Researcher: What surface does the binder cover on this target, the ribonuclease VapC from Verrucomicrobiota? The starting design is a nanobody, numbered sequentially along its chain.

Target: MKYLLDVNVLVAWGWADHAEHDRVARWIGGVRRKGGTVLLTSAVPQLGFVRVSVQRTGGQVSPEAAGRVLAGMLRSLAGGHEFLPDDQEASQWPEWCQSAARTTDAHLIALAKAHGAELATLDQGIPGACVIP

Nanobody: QVQLQESGGGLVQAGGSLRLSCAASGRTDGIEVMAWFRQTPGKEREFVAAIRMSDGKALYADSVKGRLTISRGNAKNTVSLQMNVLKPDDTAVYYCAAFEIVGNIFYAYWGQGTQVTVSS

The two are predicted to dock like this:
Amino acid sequence: MKYLLDVNVLVAWGWADHAEHDRVARWIGGVRRKGGTVLLTSAVPQLGFVRVSVQRTGGQVSPEAAGRVLAGMLRSLAGGHEFLPDDQEASQWPEWCQSAARTTDAHLIALAKAHGAELATLDQGIPGACVIP
Amino acid sequence: QVQLQESGGGLVQAGGSLRLSCAASGRTDGIEVMAWFRQTPGKEREFVAAIRMSDGKALYADSVKGRLTISRGNAKNTVSLQMNVLKPDDTAVYYCAAFEIVGNIFYAYWGQGTQVTVSS
């Protein structure tokens, strides 16, 4: 089973005070224990994590420092992570994507499906996504 | 693991000054950044100023540059916010925050907030 991690999952995972941190940490631990599961990240969710982390610290955490934290998070998956290059063009959109706020969600769903993965997310409003329990 | 206590809030006339203080207690050895945020009712919490505890480098929101100064205090793990030339728009609850990285995880700690009210 392959899961592409949404930006909100990375943020909740990487910030211990996030309201959903325990939920995401528990889910990641659970899927890692099952075996045969690969957790994917791609450029858009990784950049989202870096941007949020810089903004949340008023710029005192640099993009480089936030990137190092992200790299450490992914290394903790001990080979259970793969980087998925983003090969999806922004030329086609599903019918449910009717607003600017949904464009990233729709893009990530398409990327996940093209590579036999599910999009793992905290957002219950994304058709076809795996909402982390 | 880290508790933050703000002090120094109050009522002041426009053009006046206040000095806010925040002290961190508990397991404070790993704190890398301390900061001030503020919030008015019905709005999101807004960044004001942050200081890197290792060298005192400060960064400010554009809206407060030149009027507010964050500095490390005399006591360890203490920061202050000197607020000069206060405007009614500065009225808010001011929150102290501390940030650390432990392993591969960011931690943020928040104080209870202190009210600053600037009357015209």

Modeller: It covers a patch of helices and loops. Its CDR3 loop lies across the target's Trp15 and nearby helices, while CDR1, CDR2 and a framework residue meet the target's Gly58 to Gln60 loop. All structures and binding effects here are computed, and only experiments could confirm them.

Researcher: The binder's Asn104 touches the target's Gly72 and Met73, hydrogen bonding to the Gly72 backbone. Does mutating asparagine 104 to phenylalanine tighten predicted binding?

Modeller: No, it is about as tight. The ring loses the hydrogen bond but keeps those neighbours and reaches the target's Ser76, perhaps an even trade. The starting design remains the running best.

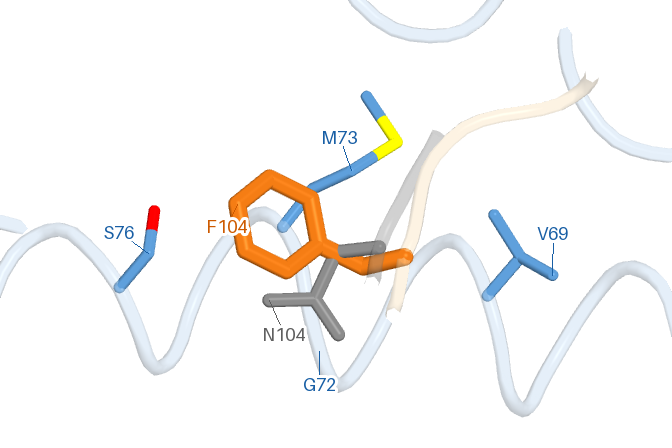
Asparagine 104 to phenylalanine near Gly72, Met73 and Ser76, with the old side chain gray, the new one orange and target residues blue. In every panel, a dashed line is a polar contact in that particular model; the text counts only contacts that most of the models share.

Researcher: The binder's Ile105 rests against the target's Gly14, Ala16 and His21. Does isoleucine 105 to phenylalanine sacrifice binding strength?

Modeller: No, predicted strength is preserved. The ring meets the target's Trp13, Gly14 and Met73, and the binder's Ala108 gains a backbone hydrogen bond to the target's Asp17. With no net gain, Ile105 stays.

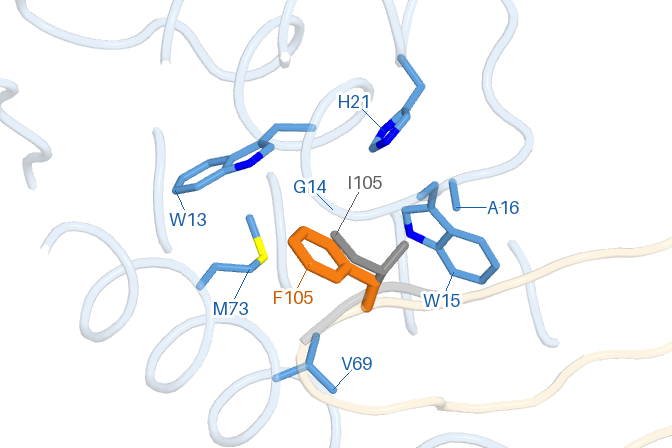
Isoleucine 105 to phenylalanine, with the target's Trp13, Gly14, His21 and Met73.

Researcher: The binder's Ala50 sits against the target's Gln60 and makes a backbone hydrogen bond to it. Would alanine 50 to leucine make a poorer binder?

Modeller: Yes, a far poorer one by prediction, with no reliable binding pose. Leucine probably needs more room than this spot offers.

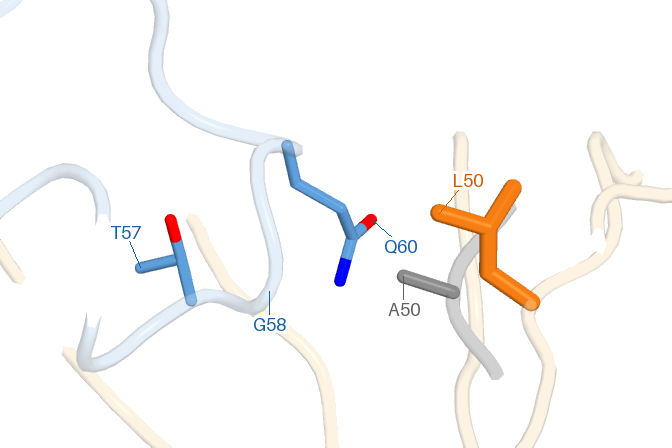
Alanine 50 to leucine beside the target's Thr57, Gly58 and Gln60.

Researcher: The binder's Phe106 nestles among the target's Trp15, Phe49, Ser53, Val61, Ala66 and Val69, bonding backbone to backbone with Gly14 and Ala16. Is the phenylalanine 106 to tryptophan mutant predicted to bind more strongly?

Modeller: No, it appears to bind more weakly, and its placement is uncertain. This largely hydrophobic pocket may fit a phenyl ring too closely to accept an indole.

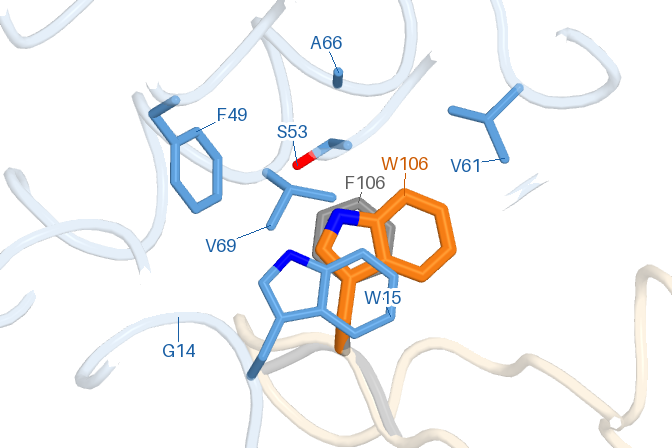
Phenylalanine 106 to tryptophan among the target's Trp15, Phe49, Val61 and Val69.

Researcher: Back at the binder's Ala50, against the target's Gln60, does alanine 50 to glutamine bind more tightly than the running best?

Modeller: No, less tightly in the prediction, with no dependable pose. Polar glutamine suffers as greasy leucine did, which suggests that size is the problem.

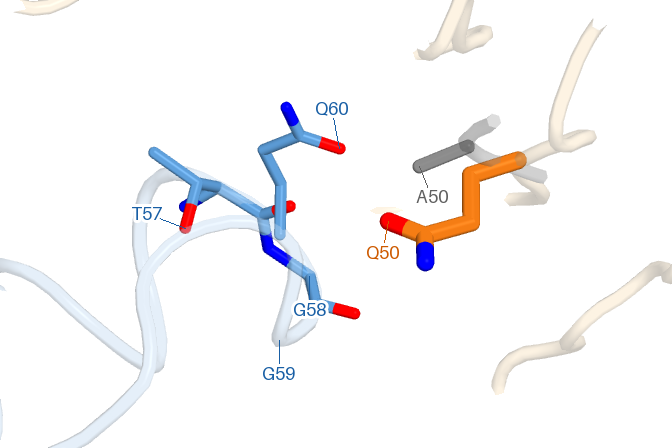
Alanine 50 to glutamine beside the target's Thr57 to Gln60.

Researcher: The binder's Phe99 contacts the target's Trp15, Arg56 and Thr57, and its Phe106 fills the pocket. Does combining phenylalanine 99 to tryptophan with phenylalanine 106 to threonine sacrifice strength?

Modeller: Yes, a great deal of predicted strength, and the pose is unresolved. Threonine would leave much of the pocket empty, though the two mutations' effects cannot be separated.

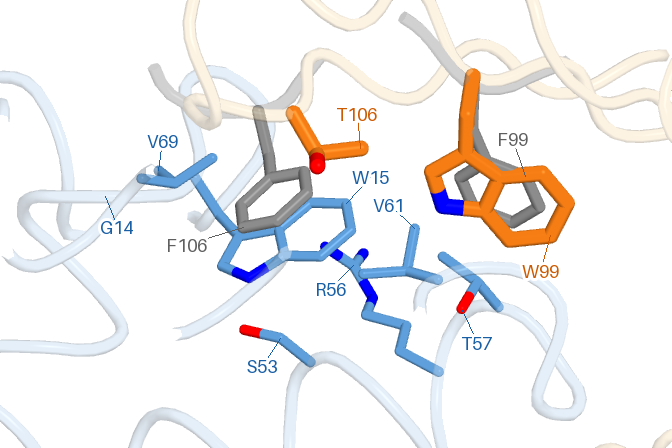
Phenylalanine 99 to tryptophan and phenylalanine 106 to threonine, overlaid on the earlier pose near the target's Trp15, Arg56 and Val69.

Researcher: The binder's Val33 touches the target's Gln60, which its Ala58 only grazes. Suppose valine 33 to isoleucine and alanine 58 to threonine were present. Would it be a poorer binder?

Modeller: No, it is expected to be about as good. Both contacts stay much the same, so the added bulk seems to buy nothing. Neither mutation is kept.

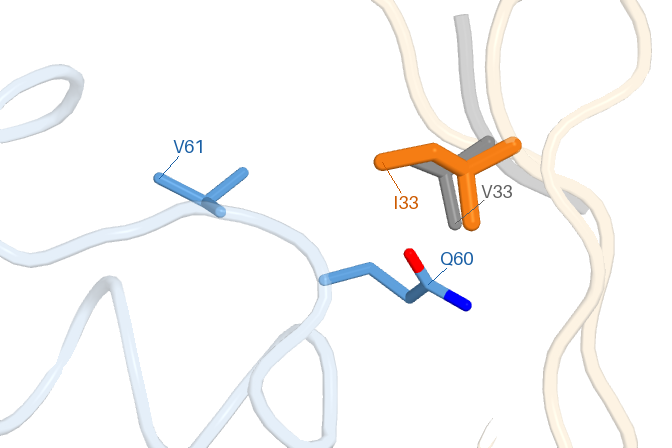
Valine 33 to isoleucine near the target's Gln60 and Val61.

Researcher: The binder's Arg52 brushes the target's Gln60, and its Ile105 meets the target's Gly14, Ala16 and His21. With arginine 52 to lysine and isoleucine 105 to arginine, is stronger binding predicted?

Modeller: Yes, it appears stronger, and this becomes the running best. Lys52 stays peripheral. Arg105 lies along the target's Trp13 and Gly14, hydrogen bonding to the Trp13 backbone, and the binder's Ala108 bonds to the target's Asp17. That Asp17 bond also came with Phe105 without a gain, so the Trp13 bond is a likelier explanation, but neither mutation is isolated.

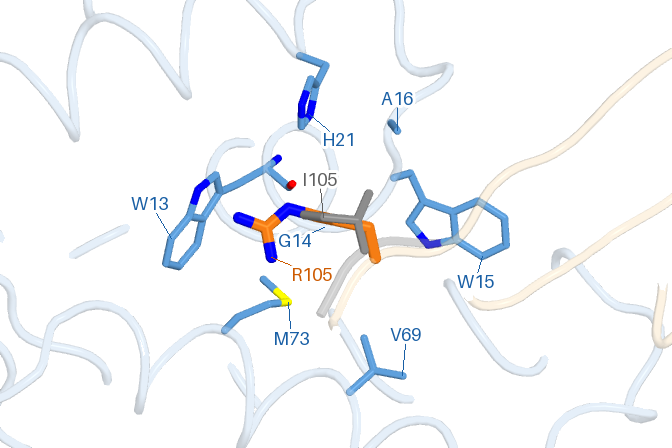
Isoleucine 105 to arginine, with the target's Trp13, Gly14, Ala16 and His21.

Researcher: The binder's Phe99 lies against the target's Trp15, Arg56 and Thr57. Does phenylalanine 99 to tyrosine bind more tightly than this new running best?

Modeller: No, far less tightly, as modelled. Tyrosine keeps Trp15 and Thr57 and hydrogen bonds to the Arg56 backbone, but the binder's Ala108 loses its bond to the target's Asp17. Accommodating the hydroxyl may shift CDR3 unfavorably.

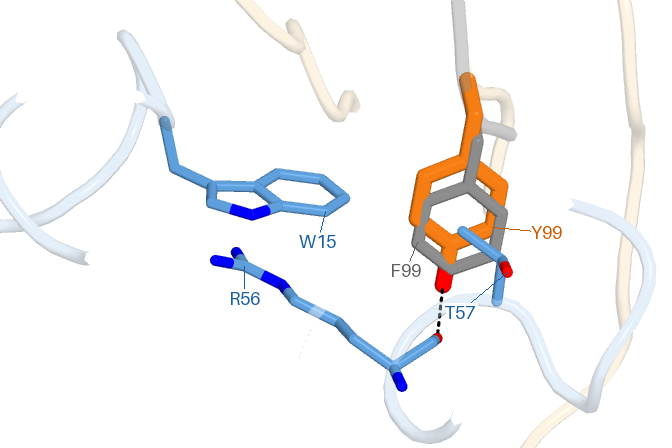
Phenylalanine 99 to tyrosine beside the target's Trp15, Arg56 and Thr57.

Researcher: The binder's Ala50 still bonds to the target's Gln60. With Lys52 and Arg105 present, does alanine 50 to glutamine sacrifice strength?

Modeller: Yes, the predicted loss is large, and again no convincing pose emerges. The site apparently remains too cramped.

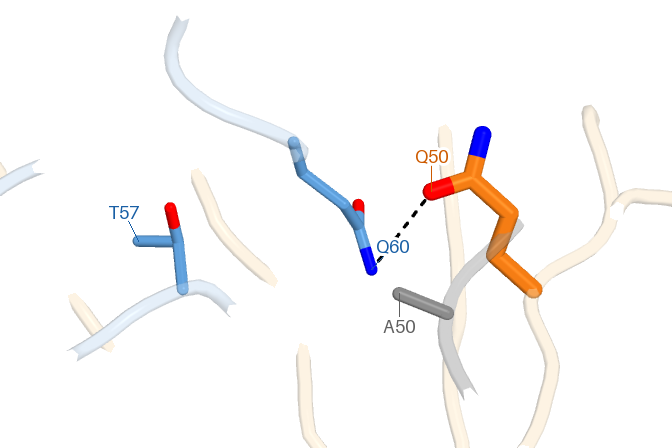
Alanine 50 to glutamine near the target's Thr57 and Gln60.

Researcher: The binder's Ala108 touches the target's Trp15 and bonds through its backbone to the target's Asp17. Would alanine 108 to glycine make a poorer binder?

Modeller: No, a better one by prediction, and it becomes the running best. Glycine gives up the Trp15 contact but keeps the Asp17 bond. Losing the methyl group may let the loop settle more comfortably, though the contacts do not show this.

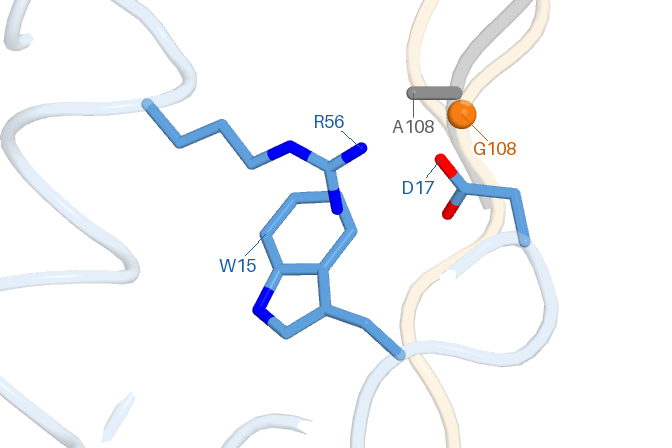
Alanine 108 to glycine near the target's Trp15, Asp17 and Arg56.

Researcher: The binder's Phe106 still occupies the pocket beside the target's Trp15 and Phe49. Is the phenylalanine 106 to aspartate mutant predicted to bind more strongly?

Modeller: No, it appears much weaker and has no trustworthy pose. Aspartate removes the ring and offers a charge to nonpolar surroundings, both probably costly.

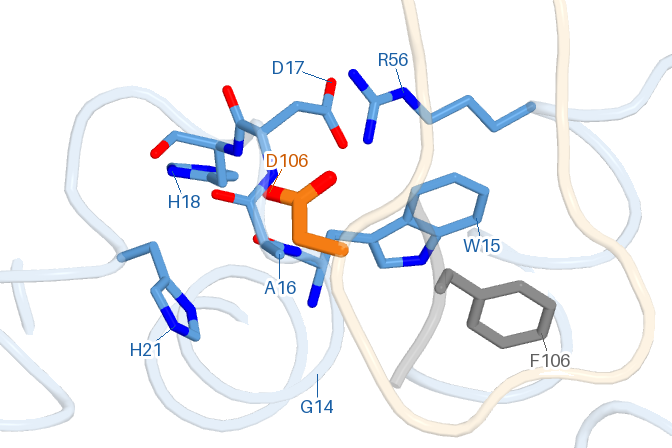
Phenylalanine 106 to aspartate, overlaid on the earlier pose near the target's Gly14, Trp15 and Ala16.

Researcher: The binder's Ala50 bonds to the target's Gln60, and its Leu59 covers the target's Gly59 and Gln60. Do alanine 50 to glutamate and leucine 59 to glutamine together tighten binding?

Modeller: No, predicted binding is far looser. In the binder, Glu50 hardly reaches the target's Gln60, Gln59 makes no lasting contact, and Lys57 loses its backbone bond to Gln60, although Phe99 now touches that residue. CDR2 seems to lose its grip, and either mutation could be responsible.

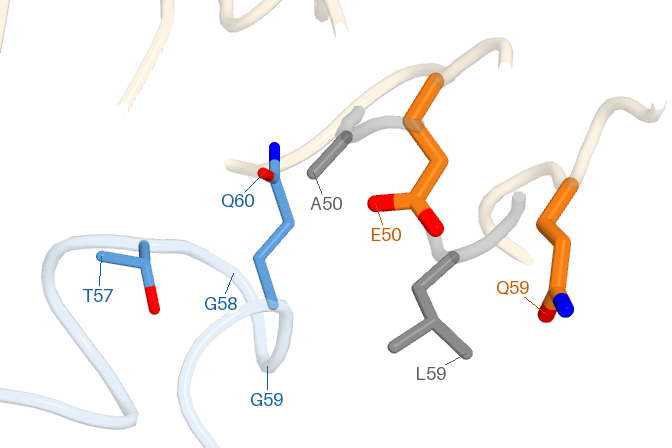
Alanine 50 to glutamate and leucine 59 to glutamine beside the target's Thr57 to Gln60.

Researcher: The binder's Lys52 only skims the target's Gln60. Does lysine 52 to asparagine sacrifice strength?

Modeller: Yes, predicted strength falls. Asparagine makes the same glancing contact, so the interface offers no clear explanation.

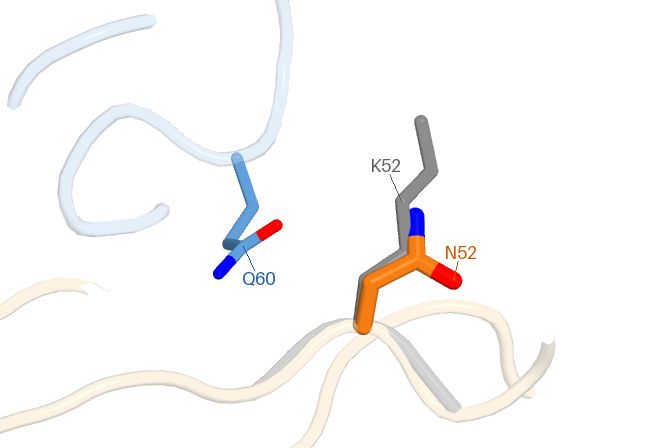
Lysine 52 to asparagine near the target's Gln60.

Researcher: Suppose the binder's ring against the target's Trp15, Arg56 and Thr57 were changed by phenylalanine 99 to serine. Would it be a poorer binder?

Modeller: Yes, it is expected to be poorer. Serine reaches only Trp15. Taken with tyrosine, this suggests the site favors a plain phenyl ring that spans the patch.

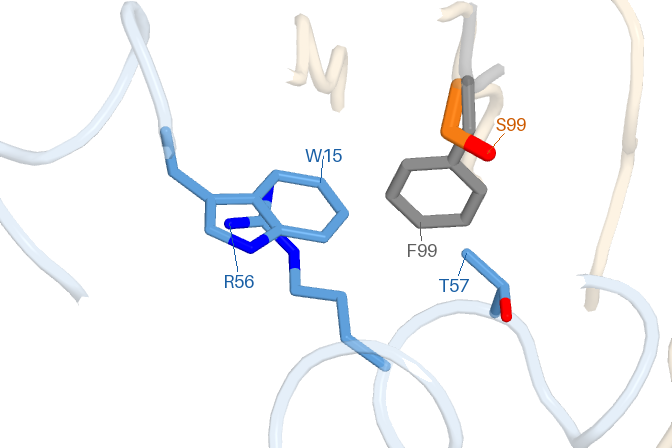
Phenylalanine 99 to serine beside the target's Trp15, Arg56 and Thr57.

Researcher: The binder's Ile101 touches the target's Val69, which also lines the pocket holding the binder's Phe106. Is stronger binding predicted for isoleucine 101 to valine with phenylalanine 106 to serine?

Modeller: No, it appears far weaker, with no settled pose. An emptied pocket would fit the other results at position 106, but valine's share is unknown.

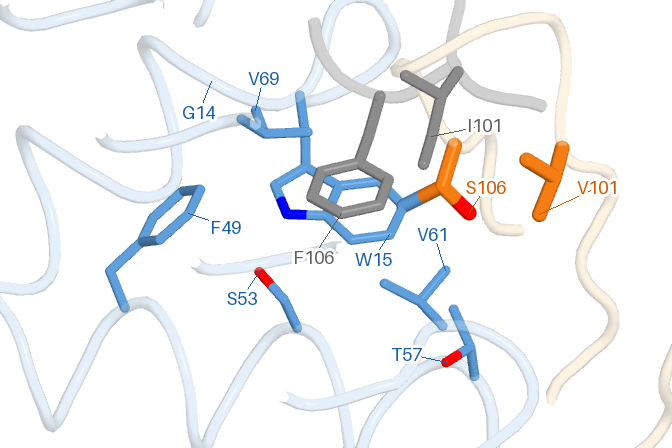
Isoleucine 101 to valine and phenylalanine 106 to serine, with the target's Trp15, Phe49 and Val69.

Researcher: The binder's Glu32, in CDR1, has no persistent contact with the target. Does glutamate 32 to leucine bind more tightly than the running best?

Modeller: Yes, more tightly in the prediction, so it is kept. Leucine makes no persistent contact either, so any benefit is presumably indirect, perhaps through loop shape or the removed charge.

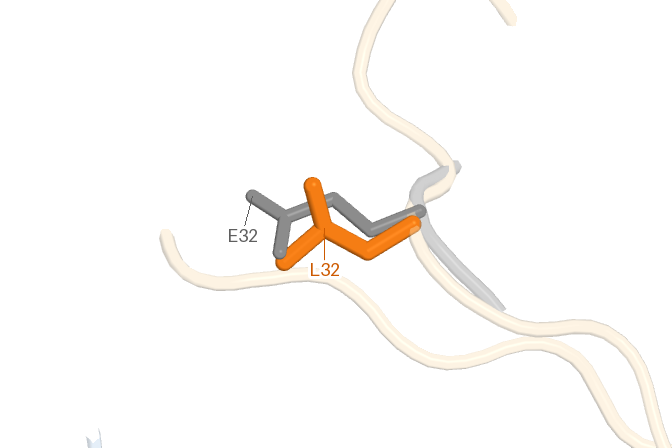
Glutamate 32 to leucine, with no target residue close enough to draw.

Researcher: Which design is best overall?

Modeller: The one carrying glutamate 32 to leucine, arginine 52 to lysine, isoleucine 105 to arginine and alanine 108 to glycine. It is predicted to bind far better than the start, with a confidently modelled interface.

Final design: QVQLQESGGGLVQAGGSLRLSCAASGRTDGILVMAWFRQTPGKEREFVAAIKMSDGKALYADSVKGRLTISRGNAKNTVSLQMNVLKPDDTAVYYCAAFEIVGNRFYGYWGQGTQVTVSS

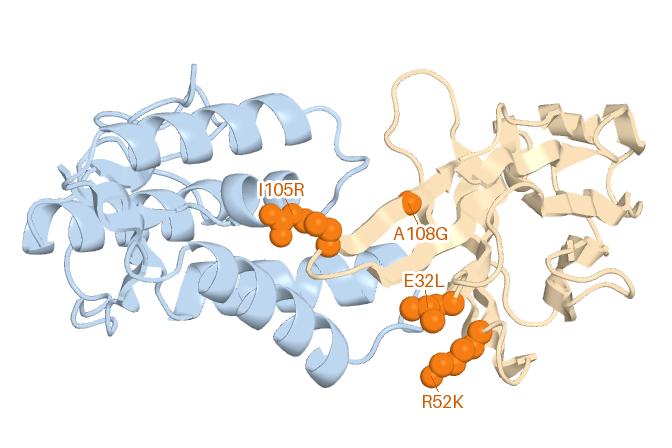
The whole final complex, with the target pale blue, the binder pale orange and the side chains that differ from the start as orange spheres.

Researcher: What does this target want from a binder?

Modeller: The predictions favor phenylalanine at binder position 106, filling the hydrophobic pocket while its backbone pairs with the target's Gly14 and Ala16, and another at 99, spanning the target's Trp15, Arg56 and Thr57. They favor a small residue at 50, with the binder's Lys57 and Leu59 helping to hold the target's Gln60 loop.

They also favor glycine at 108, leucine at 32, and arginine at 105 together with lysine at 52. Positions 104, 33 and 58 tolerate the mutations tried without gaining. The things to avoid are bulk at 50, asparagine at 52, and larger, smaller or more polar replacements for either phenylalanine, even one that adds a hydrogen bond.